The target is a bacterial glutaredoxin, a small protein from a family that carries out thiol-disulfide exchange.

Target sequence: MINNNSAIIVYSTSWCGPCASAKRLLKEKGFSFDEVDIEENGMTREDLYEKTGGRTVPQIVVDGKTIGGYNNLLELESDGMLIV

The binder is an antibody Fv, with residues numbered sequentially along each chain.

Starting design: VH: DVQLQESGPSLVKPSQTLSLTCSVTGDSSSDRVRSWIRKFPGNRLEYMGFVFNENFLSYNPSLKSRISITRDTSKNQYYLDLNSVTTEDTATYYCANRNLVYWGQGTLVTVSA VL: DIVLTQSPATLSVTPGNSVSLSCRASQSVRKYLHWYQQKSHESPRLLIKYASTLESGIPSRFSGSGSGTDFTLSINSVETEDFGMYFCQQGIGSILTFGGGTKLEIK

Here is the predicted structure of the unmutated complex.
């Protein structure tokens, strides 16, 4: 389960539609999360892979575990895993 | 139209590993939450755990040292392994997905010497 | 673990009459309480999700109510196909749990 006590990090860039959609879903559900803009932080896609296991944005990490991108977040939501 | 089907042995000896497969059809996403549930004699249901992906999964604490739930995305299959079984593990085993909306038919597994 | 206590254990009813089944949680599950029906030799079938939302394809004689710790499944005018086991399930805890069930049988 993912709930209000979960530590959520969204790795993103500023020109990313799926990133905006992921953040919107989390905000609408009432979750707090940290954002890491990979370009502003000087992260390469290889650095992203080393941190998350993925080379694309968004990467959503919950309590240190990567769930994936926006489509994965939607699947978790539809599967009842987002508890507010 | 989502369909799930459990398969595996119906008889397992004590101390062995119980291994079951859930085959899924009609679901295009490989990253759905996949659950295993069992029903004991006497109609008690127990949620065993789930797998979403290799990084996001959870097991019932009562089974944590013995249970593994894994998946093969290329085959749209999910697996249950339960180690060191005893007669108390005799149950009907179900796979389920989409917040336990879709269930397989169930498969009775008897643990007997 | 969140314990769900269902009562009564068995409920005998004449078809055409209405019944209510109870599910009580050991701590608040808010609205994350679901109801399933299981007939002999069948898999569980979701009836009600999130305490009160009827699942698609379920007859409107089924309804659910409650929040927090006290929940009710109601069946208005029981039909012969309604006999079987009914389980509640909470979806909020770190591990999902089911109630012990209520058997609905013909009087």
């Amino acid at each position: 389960m993912i709930n209000n006590n979960s530590a959520i990090i969204v790795y993103s860039t500023s020109w990313c539609g799926p990133c905006a959609s992921a953040k919107r879903l989390l905000k609408e559900k009432g979750f707090s999360f940290d954002e890491v803009d990979i370009e502003e932080n000087g992260m390469t896609r290889e650095d992203l892979y080393e941190k998350t296991g993925g080379r694309t944005v968004p990467q959503i990490v919950v309590d240190g575990k990567t769930i994936g991108g926006y489509n994965n977040l939607l699947e978790l939501e539809s599967d009842g895993m987002l508890i507010v | 139209d989502v369909q799930l089907q459990e398969s595996g042995p119906s008889l397992v000896k004590p101390s062995q590993t119980l291994s079951l497969t859930c085959s899924v059809t009609g679901d295009s996403s490989s990253d759905r939450v996949r659950s295993w549930i069992r029903k004991f004699p006497g109609n008690r249901l127990e949620y065993m755990g789930f797998v979403f992906n290799e990084n996001f999964l959870s097991y019932n604490p009562s089974l944590k040292s013995r249970i593994s739930i894994t998946r093969d995305t290329s085959k749209n299959q999910y697996y249950l392994d339960l180690n060191s079984v005893t007669t108390e593990d005799t149950a009907t085993y179900y796979c389920a997905n989409r917040n336990l909306v879709y269930w397989g038919q169930g498969t009775l597994v008897t643990v007997s010497a | 673990d969140i314990v769900l206590t269902q009562s009564p254990a068995t409920l005998s009813v004449t078809p055409g009459n209405s019944v209510s089944l109870s599910c009580r949680a050991s701590q608040s599950v808010r609205k994350y309480l679901h109801w399933y029906q299981q007939k002999s030799h069948e898999s569980p079938r979701l009836l009600i999700k999130y305490a009160s939302t009827l699942e698609s394809g379920i007859p409107s004689r089924f309804s659910g109510s409650g929040s927090g710790t006290d929940f009710t499944l109601s069946i208005n005018s029981v039909e012969t196909e309604d006999f079987g086991m009914y389980f509640c399930q909470q979806g909020i805890g770190s591990i999902l749990t089911f109630g012990g069930g209520t058997k609905l049988e013909i009087k």

The site centres on the target's helix from Asn72 to Asp79, together with the strand around Ile67 and both ends of the chain. It mixes acidic residues, Glu75 and Asp79, with hydrophobic ones such as Ile2, Leu76, Met81 and Ile83. All structures and binding outcomes here come from computer prediction, and none from experiment. Each variant is made from the best design so far, the working design, and compared with it.

Problem: What does heavy-chain N99R, in CDR-H3, do to the starting design?

Solution: Predicted binding is reduced. Asn99 rests against the target's Asp79, and arginine keeps that contact while adding a hydrogen bond to the backbone of Ser78. Heavy-chain Arg32 gains a salt bridge to Glu75, but light-chain Leu96 leaves the target's Met1. The contacts give no clear reason for the decline, and the change is dropped.

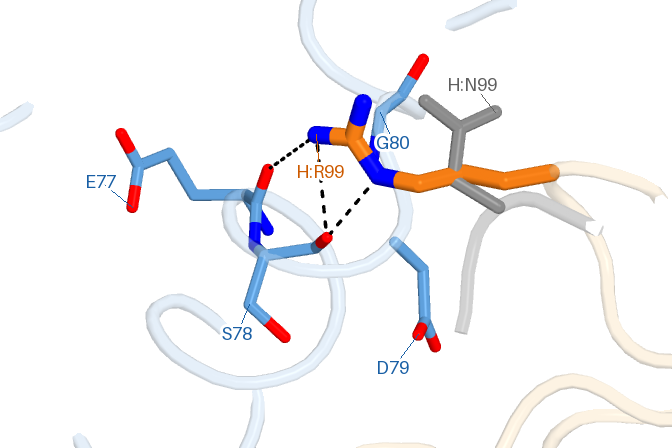
Heavy-chain N99R beside the target's Ser78 and Asp79, with the old side chain gray, the new one orange and target residues blue. These views use one predicted model apiece and draw its polar contacts as dashes; only those that persist from model to model count as bonds in the text.

Problem: How does heavy-chain R32F, in CDR-H1, fare?

Solution: Predicted binding is improved, and this variant becomes the working design. Arg32 lies against the target's Glu75, hydrogen-bonds to Ser78 and forms a salt bridge with Asp79. Phenylalanine instead lies across Glu75 and Asp79, with its backbone hydrogen-bonded to Asp79.

Elsewhere, heavy-chain Asn55 and Arg98 meet the target's Thr66 and Met81, while heavy-chain Asn99 loosens from Asp79. Heavy-chain Asp31 loses its hydrogen bond to Asn72 but escapes the like charge of Glu75. That relief, and a ring covering the carbon portions of the acidic side chains, may outweigh the lost salt bridge.

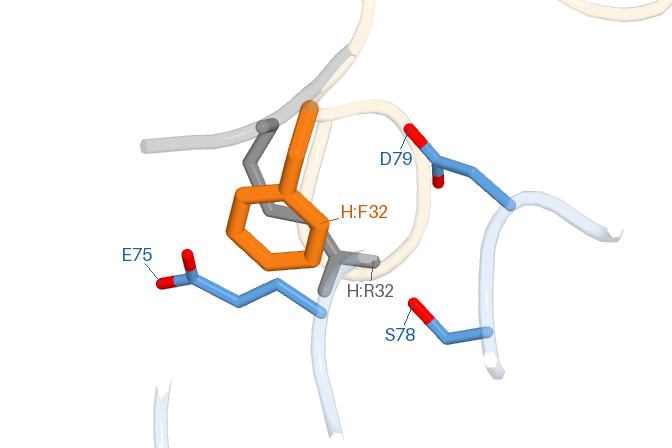
Heavy-chain R32F with the target's Glu75, Ser78 and Asp79.

Problem: With heavy-chain Phe32 in place, what does heavy-chain N99R do?

Solution: Predicted binding is essentially unchanged. Asn99 now only grazes the target's Asp79, whereas arginine presses against it and bonds to the Ser78 backbone. Heavy-chain Asn55 loses Thr66, which may offset the gain. The working design keeps Asn99.

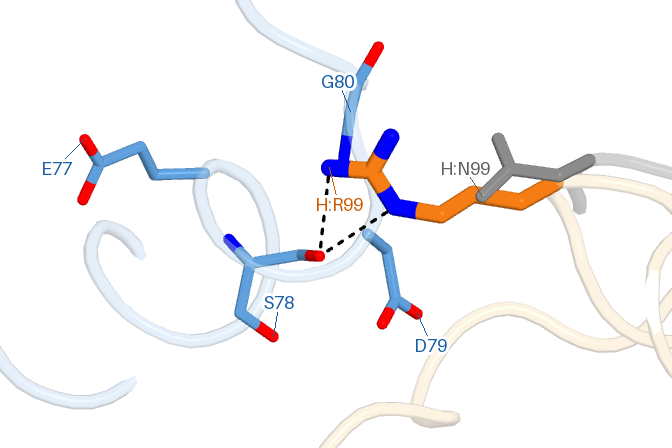
Heavy-chain N99R near the target's Ser78 and Asp79.

Problem: What happens with heavy-chain F32I, which trades a ring for a branched side chain?

Solution: The variant scores far below the working design. It cannot be placed on the target with confidence, so its contacts are unknown. Arginine and phenylalanine both extend along the target's Glu75, which suggests that isoleucine lacks the reach or shape. Phe32 stays.

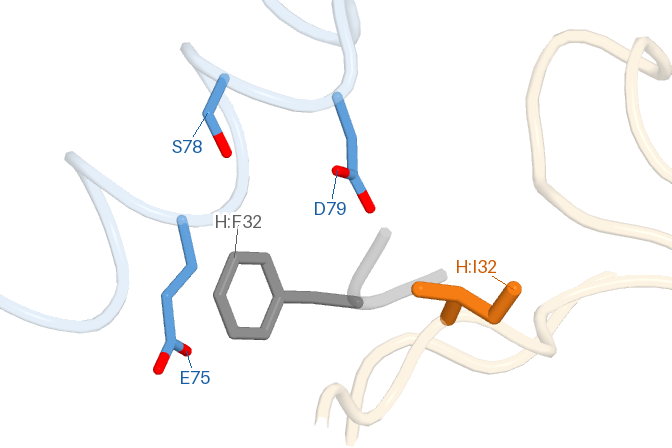
Heavy-chain F32I, laid onto the earlier pose, with the target's Glu75, Ser78 and Asp79.

Problem: What is the effect of heavy-chain N53S, in CDR-H2?

Solution: This is a poorer predicted binder. Asn53 hydrogen-bonds to the backbone of the target's Ile67, while serine only brushes Thr66, and heavy-chain Asn55 loses its own contact there. Serine is polar too, but probably too short to reach the strand's backbone. Asn53 is kept.

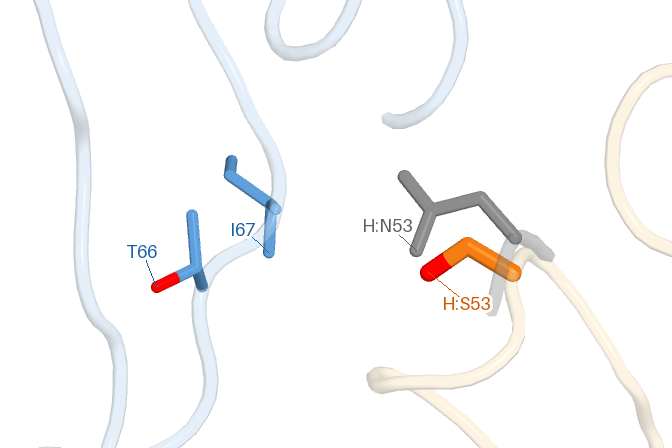
Heavy-chain N53S beside the target's Thr66 and Ile67.

Problem: How does the design respond to heavy-chain F52S, in the same loop?

Solution: Predicted binding is sharply reduced, and no reliable pose emerges. Phe52 sits against Asn72, Glu75 and Leu76 on the target's helix. A small polar side chain would presumably leave that surface uncovered, and the change is discarded.

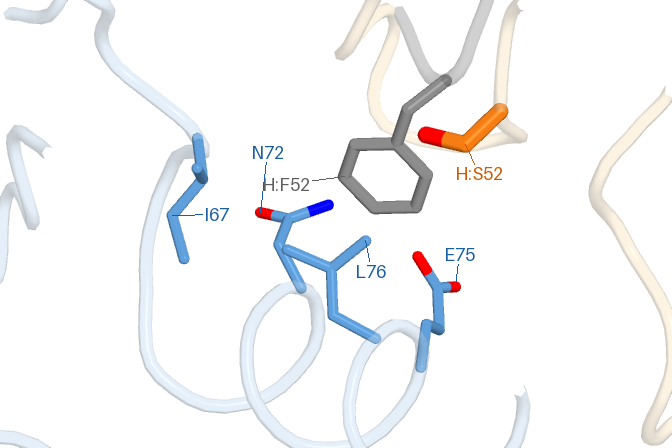
Heavy-chain F52S, laid onto the earlier pose, with the target's Ile67, Asn72, Glu75 and Leu76.

Problem: What follows from removing a hydroxyl with light-chain Y32F, in CDR-L1?

Solution: The variant scores level with the working design. Either ring lies against the target's Ile83, so the hydroxyl appears to contribute little to this hydrophobic contact. Tyr32 remains.

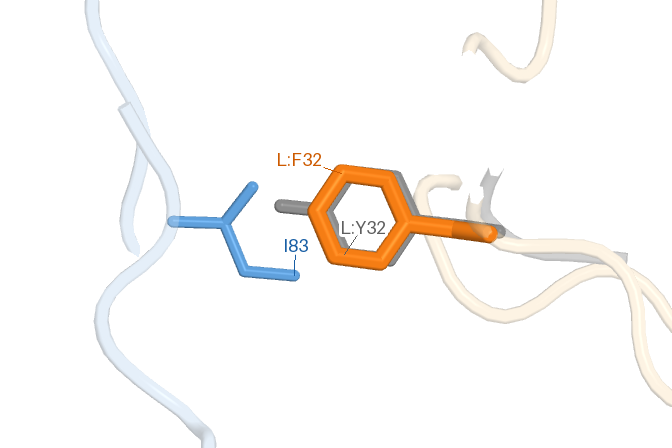
Light-chain Y32F with the target's Ile83.

Problem: What about removing a hydroxyl with heavy-chain S30A, in CDR-H1?

Solution: Predicted binding is reduced. Ser30 only skims the target's Ser78 and Asp79, alanine makes no consistent contact, and heavy-chain Asn55 slips off Thr66. So light a touch hardly explains the result, though the hydroxyl may help shape the loop. Ser30 is retained.

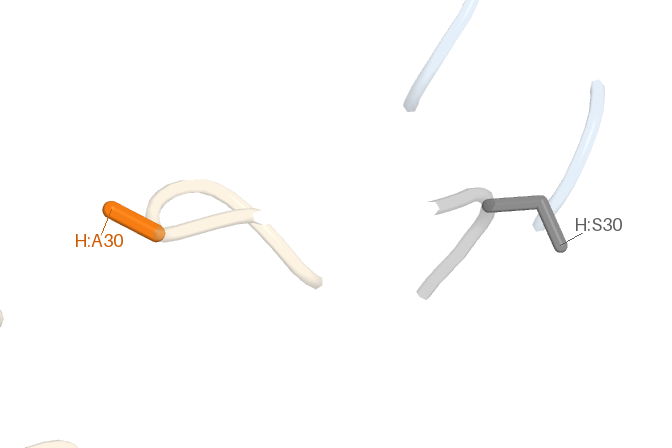
Heavy-chain S30A, with the old binder laid onto the new pose and no target residue near enough to draw.

Problem: How does heavy-chain F56S, in CDR-H2, compare?

Solution: It is a much poorer predicted binder, with no dependable pose. Phe56 nestles among the target's Ile2, Ile67, Leu76 and Met81. These are distant in sequence but form a hydrophobic patch that serine probably cannot fill. Phe56 stays.

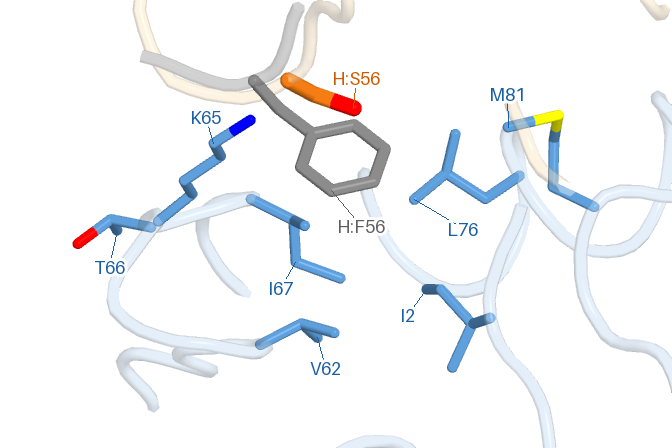
Heavy-chain F56S, laid onto the earlier pose, among the target's Ile2, Ile67, Leu76 and Met81.

Problem: What comes of adding a negative charge next door, with heavy-chain N55D?

Solution: The variant scores well below the working design, and its placement is uncertain. Asn55 leans on the target's Thr66. Aspartate is nearly the same size, so the charge or the loss of the amide's hydrogen-bond donor may be responsible, but the contacts cannot tell us. The change is dropped.

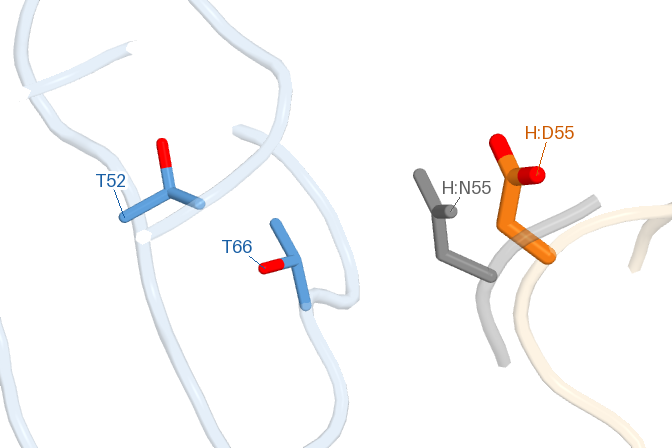
Heavy-chain N55D with the target's Thr52 and Thr66.

Problem: What does heavy-chain F52I, a hydrophobic replacement, do?

Solution: Predicted binding is greatly reduced, again without a trustworthy pose. Since both serine and isoleucine fall short, hydrophobicity alone seems insufficient against the target's Asn72, Glu75 and Leu76. The working design keeps Phe52.

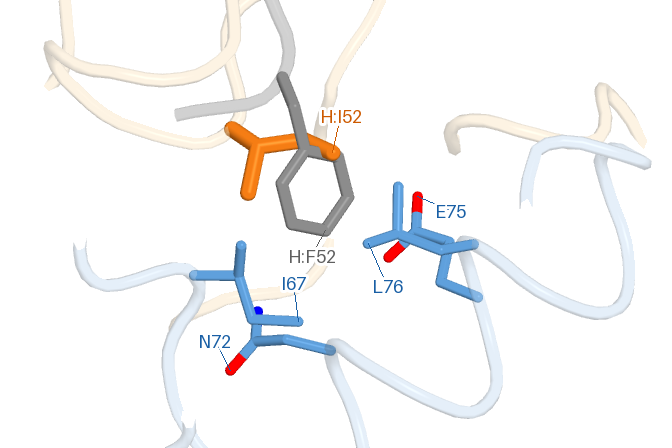
Heavy-chain F52I with the target's Ile67, Asn72, Glu75 and Leu76.

Problem: How does light-chain G93T, in CDR-L3, turn out?

Solution: This is a better predicted binder, and it becomes the working design. Threonine, like glycine, makes only glancing contact with the target's Met1. However, neighbouring light-chain Ser94 gains a hydrogen bond to the Met1 backbone. Threonine restricts a backbone far more than glycine does, so it may hold the loop in a shape that allows this bond.

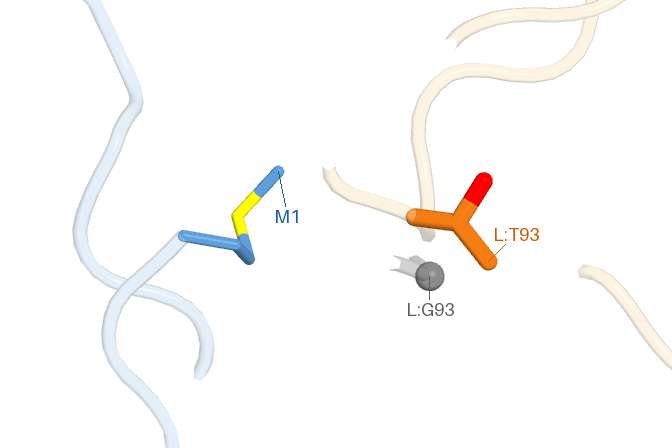
Light-chain G93T beside the target's Met1.

Problem: With heavy-chain Phe32 and light-chain Thr93 both present, what does heavy-chain N99R do?

Solution: Predicted binding is improved, and Arg99 is carried forward. Asn99 has no consistent target contact in this background, while arginine again reaches Asp79 and the Ser78 backbone. The same change has now been harmful, neutral and helpful in the predictions. One reading is that the longer side chain pays off only once asparagine has lost touch with Asp79.

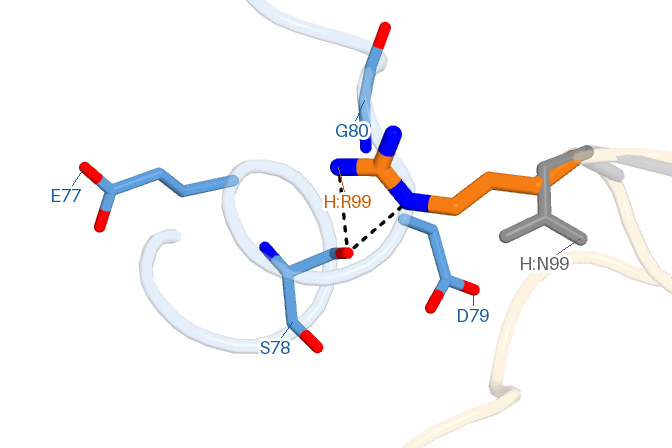
Heavy-chain N99R with the target's Glu77, Ser78, Asp79 and Gly80.

Problem: What is the result of heavy-chain F52L, with its differently branched side chain?

Solution: The variant scores far below the working design and yields no convincing pose. Leucine joins serine and isoleucine as a poor substitute, suggesting that the target's helix at Asn72, Glu75 and Leu76 needs a broad, flat ring. Phe52 remains.

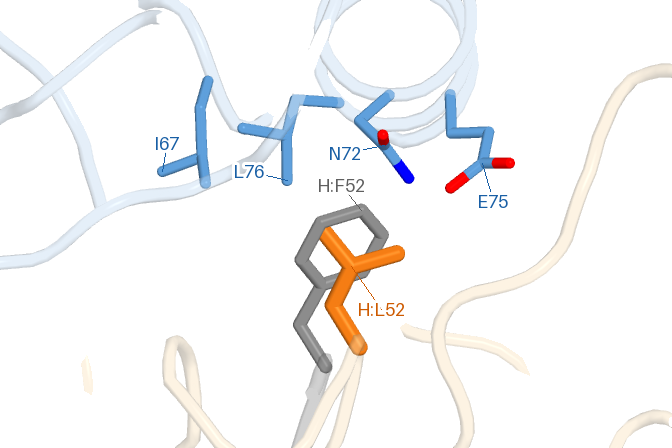
Heavy-chain F52L with the target's Ile67, Asn72, Glu75 and Leu76.

Problem: What happens when heavy-chain R99L removes a positive charge from CDR-H3?

Solution: Predicted binding is about the same. Leucine gives up the hydrogen bond to the target's Ser78 but still lies against Asp79. This suggests that contact with Asp79 matters more here than the charge or that bond. The working design keeps Arg99.

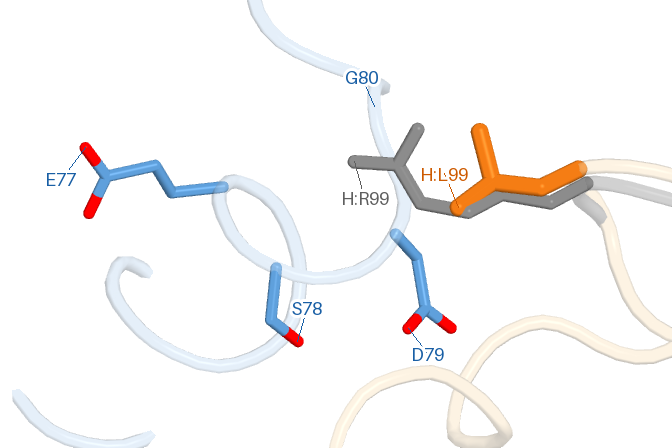
Heavy-chain R99L near the target's Ser78 and Asp79.

Problem: How does heavy-chain S30T, which adds a methyl group, fare?

Solution: The variant scores on a par with the working design. Threonine skims the target's Ser78 and Asp79 just as serine does. Set beside the alanine result, this fits a role for the hydroxyl that both share. Ser30 stays.

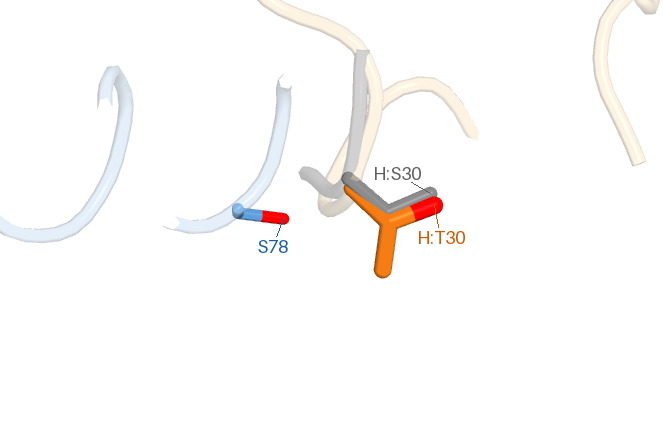
Heavy-chain S30T with the target's Ser78.

Problem: What does trimming a CDR-H1 side chain with heavy-chain V33A do?

Solution: It gives a far poorer predicted binder. Alanine preserves the backbone hydrogen bond to the target's Asp79 but loses valine's packing against Asp79 and Met81. Heavy-chain Phe56 also parts from Ile2, and a new contact between heavy-chain Arg98 and Asp79 does not compensate. Valine's methyl groups apparently fill an important space, and Val33 is kept.

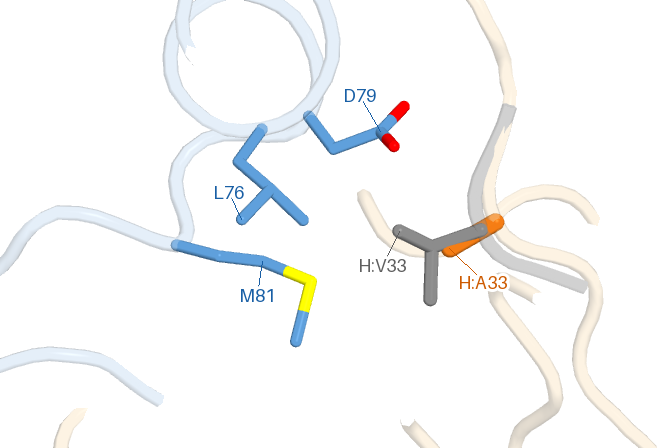
Heavy-chain V33A with the target's Leu76, Asp79 and Met81.

Problem: What is the effect of heavy-chain F50P, at the start of CDR-H2?

Solution: Predicted binding is heavily reduced, and the pose is unresolved. Phe50 rests on the target's Met81, a natural partner for an aromatic ring. Proline removes that ring and may also distort the backbone, and this variant cannot separate those effects. Phe50 stays.

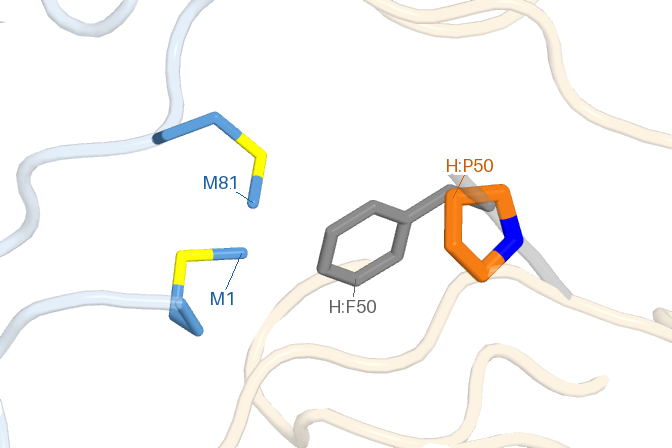
Heavy-chain F50P, laid onto the earlier pose, with the target's Met1 and Met81.

The best design overall carries heavy-chain R32F and N99R together with light-chain G93T. It is a far better predicted binder than the starting design, and its interface is modelled with confidence.

Final design: VH: DVQLQESGPSLVKPSQTLSLTCSVTGDSSSDFVRSWIRKFPGNRLEYMGFVFNENFLSYNPSLKSRISITRDTSKNQYYLDLNSVTTEDTATYYCANRRLVYWGQGTLVTVSA VL: DIVLTQSPATLSVTPGNSVSLSCRASQSVRKYLHWYQQKSHESPRLLIKYASTLESGIPSRFSGSGSGTDFTLSINSVETEDFGMYFCQQGITSILTFGGGTKLEIK

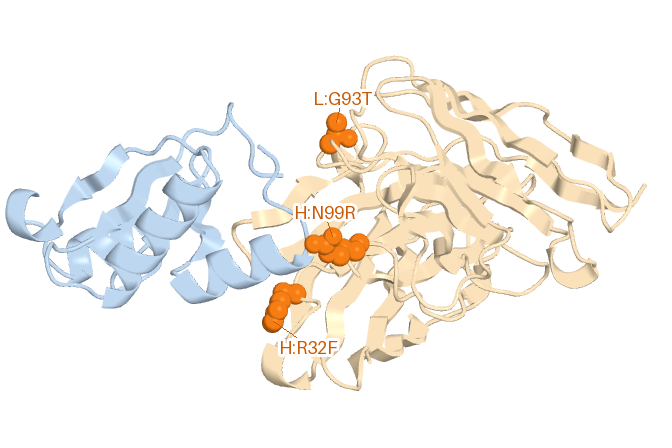
The final complex, with the target pale blue, the binder pale orange and the side chains that differ from the start as orange spheres.

For this target, the predictions favor a hydrophobic, largely aromatic core from the heavy chain: Phe52 against the helix, Phe56 in the patch of Ile2, Ile67 and Leu76, and Phe50 and Val33 on Met81. Even over the acidic Glu75 and Asp79, they prefer phenylalanine to arginine at heavy-chain position 32. Once the other changes are in place, heavy-chain position 99 does best with a side chain that reaches Asp79, whether arginine or leucine.

Around that core, they favor hydrogen bonds to the target's backbone, from heavy-chain Asn53 to Ile67 and from light-chain Ser94 to Met1, the latter appearing with light-chain Thr93. Either tyrosine or phenylalanine suits light-chain position 32 against Ile83, and either serine or threonine suits heavy-chain position 30. They weigh against replacing the heavy-chain rings with small or aliphatic residues, shortening heavy-chain Val33 or Asn53, and putting aspartate at heavy-chain position 55.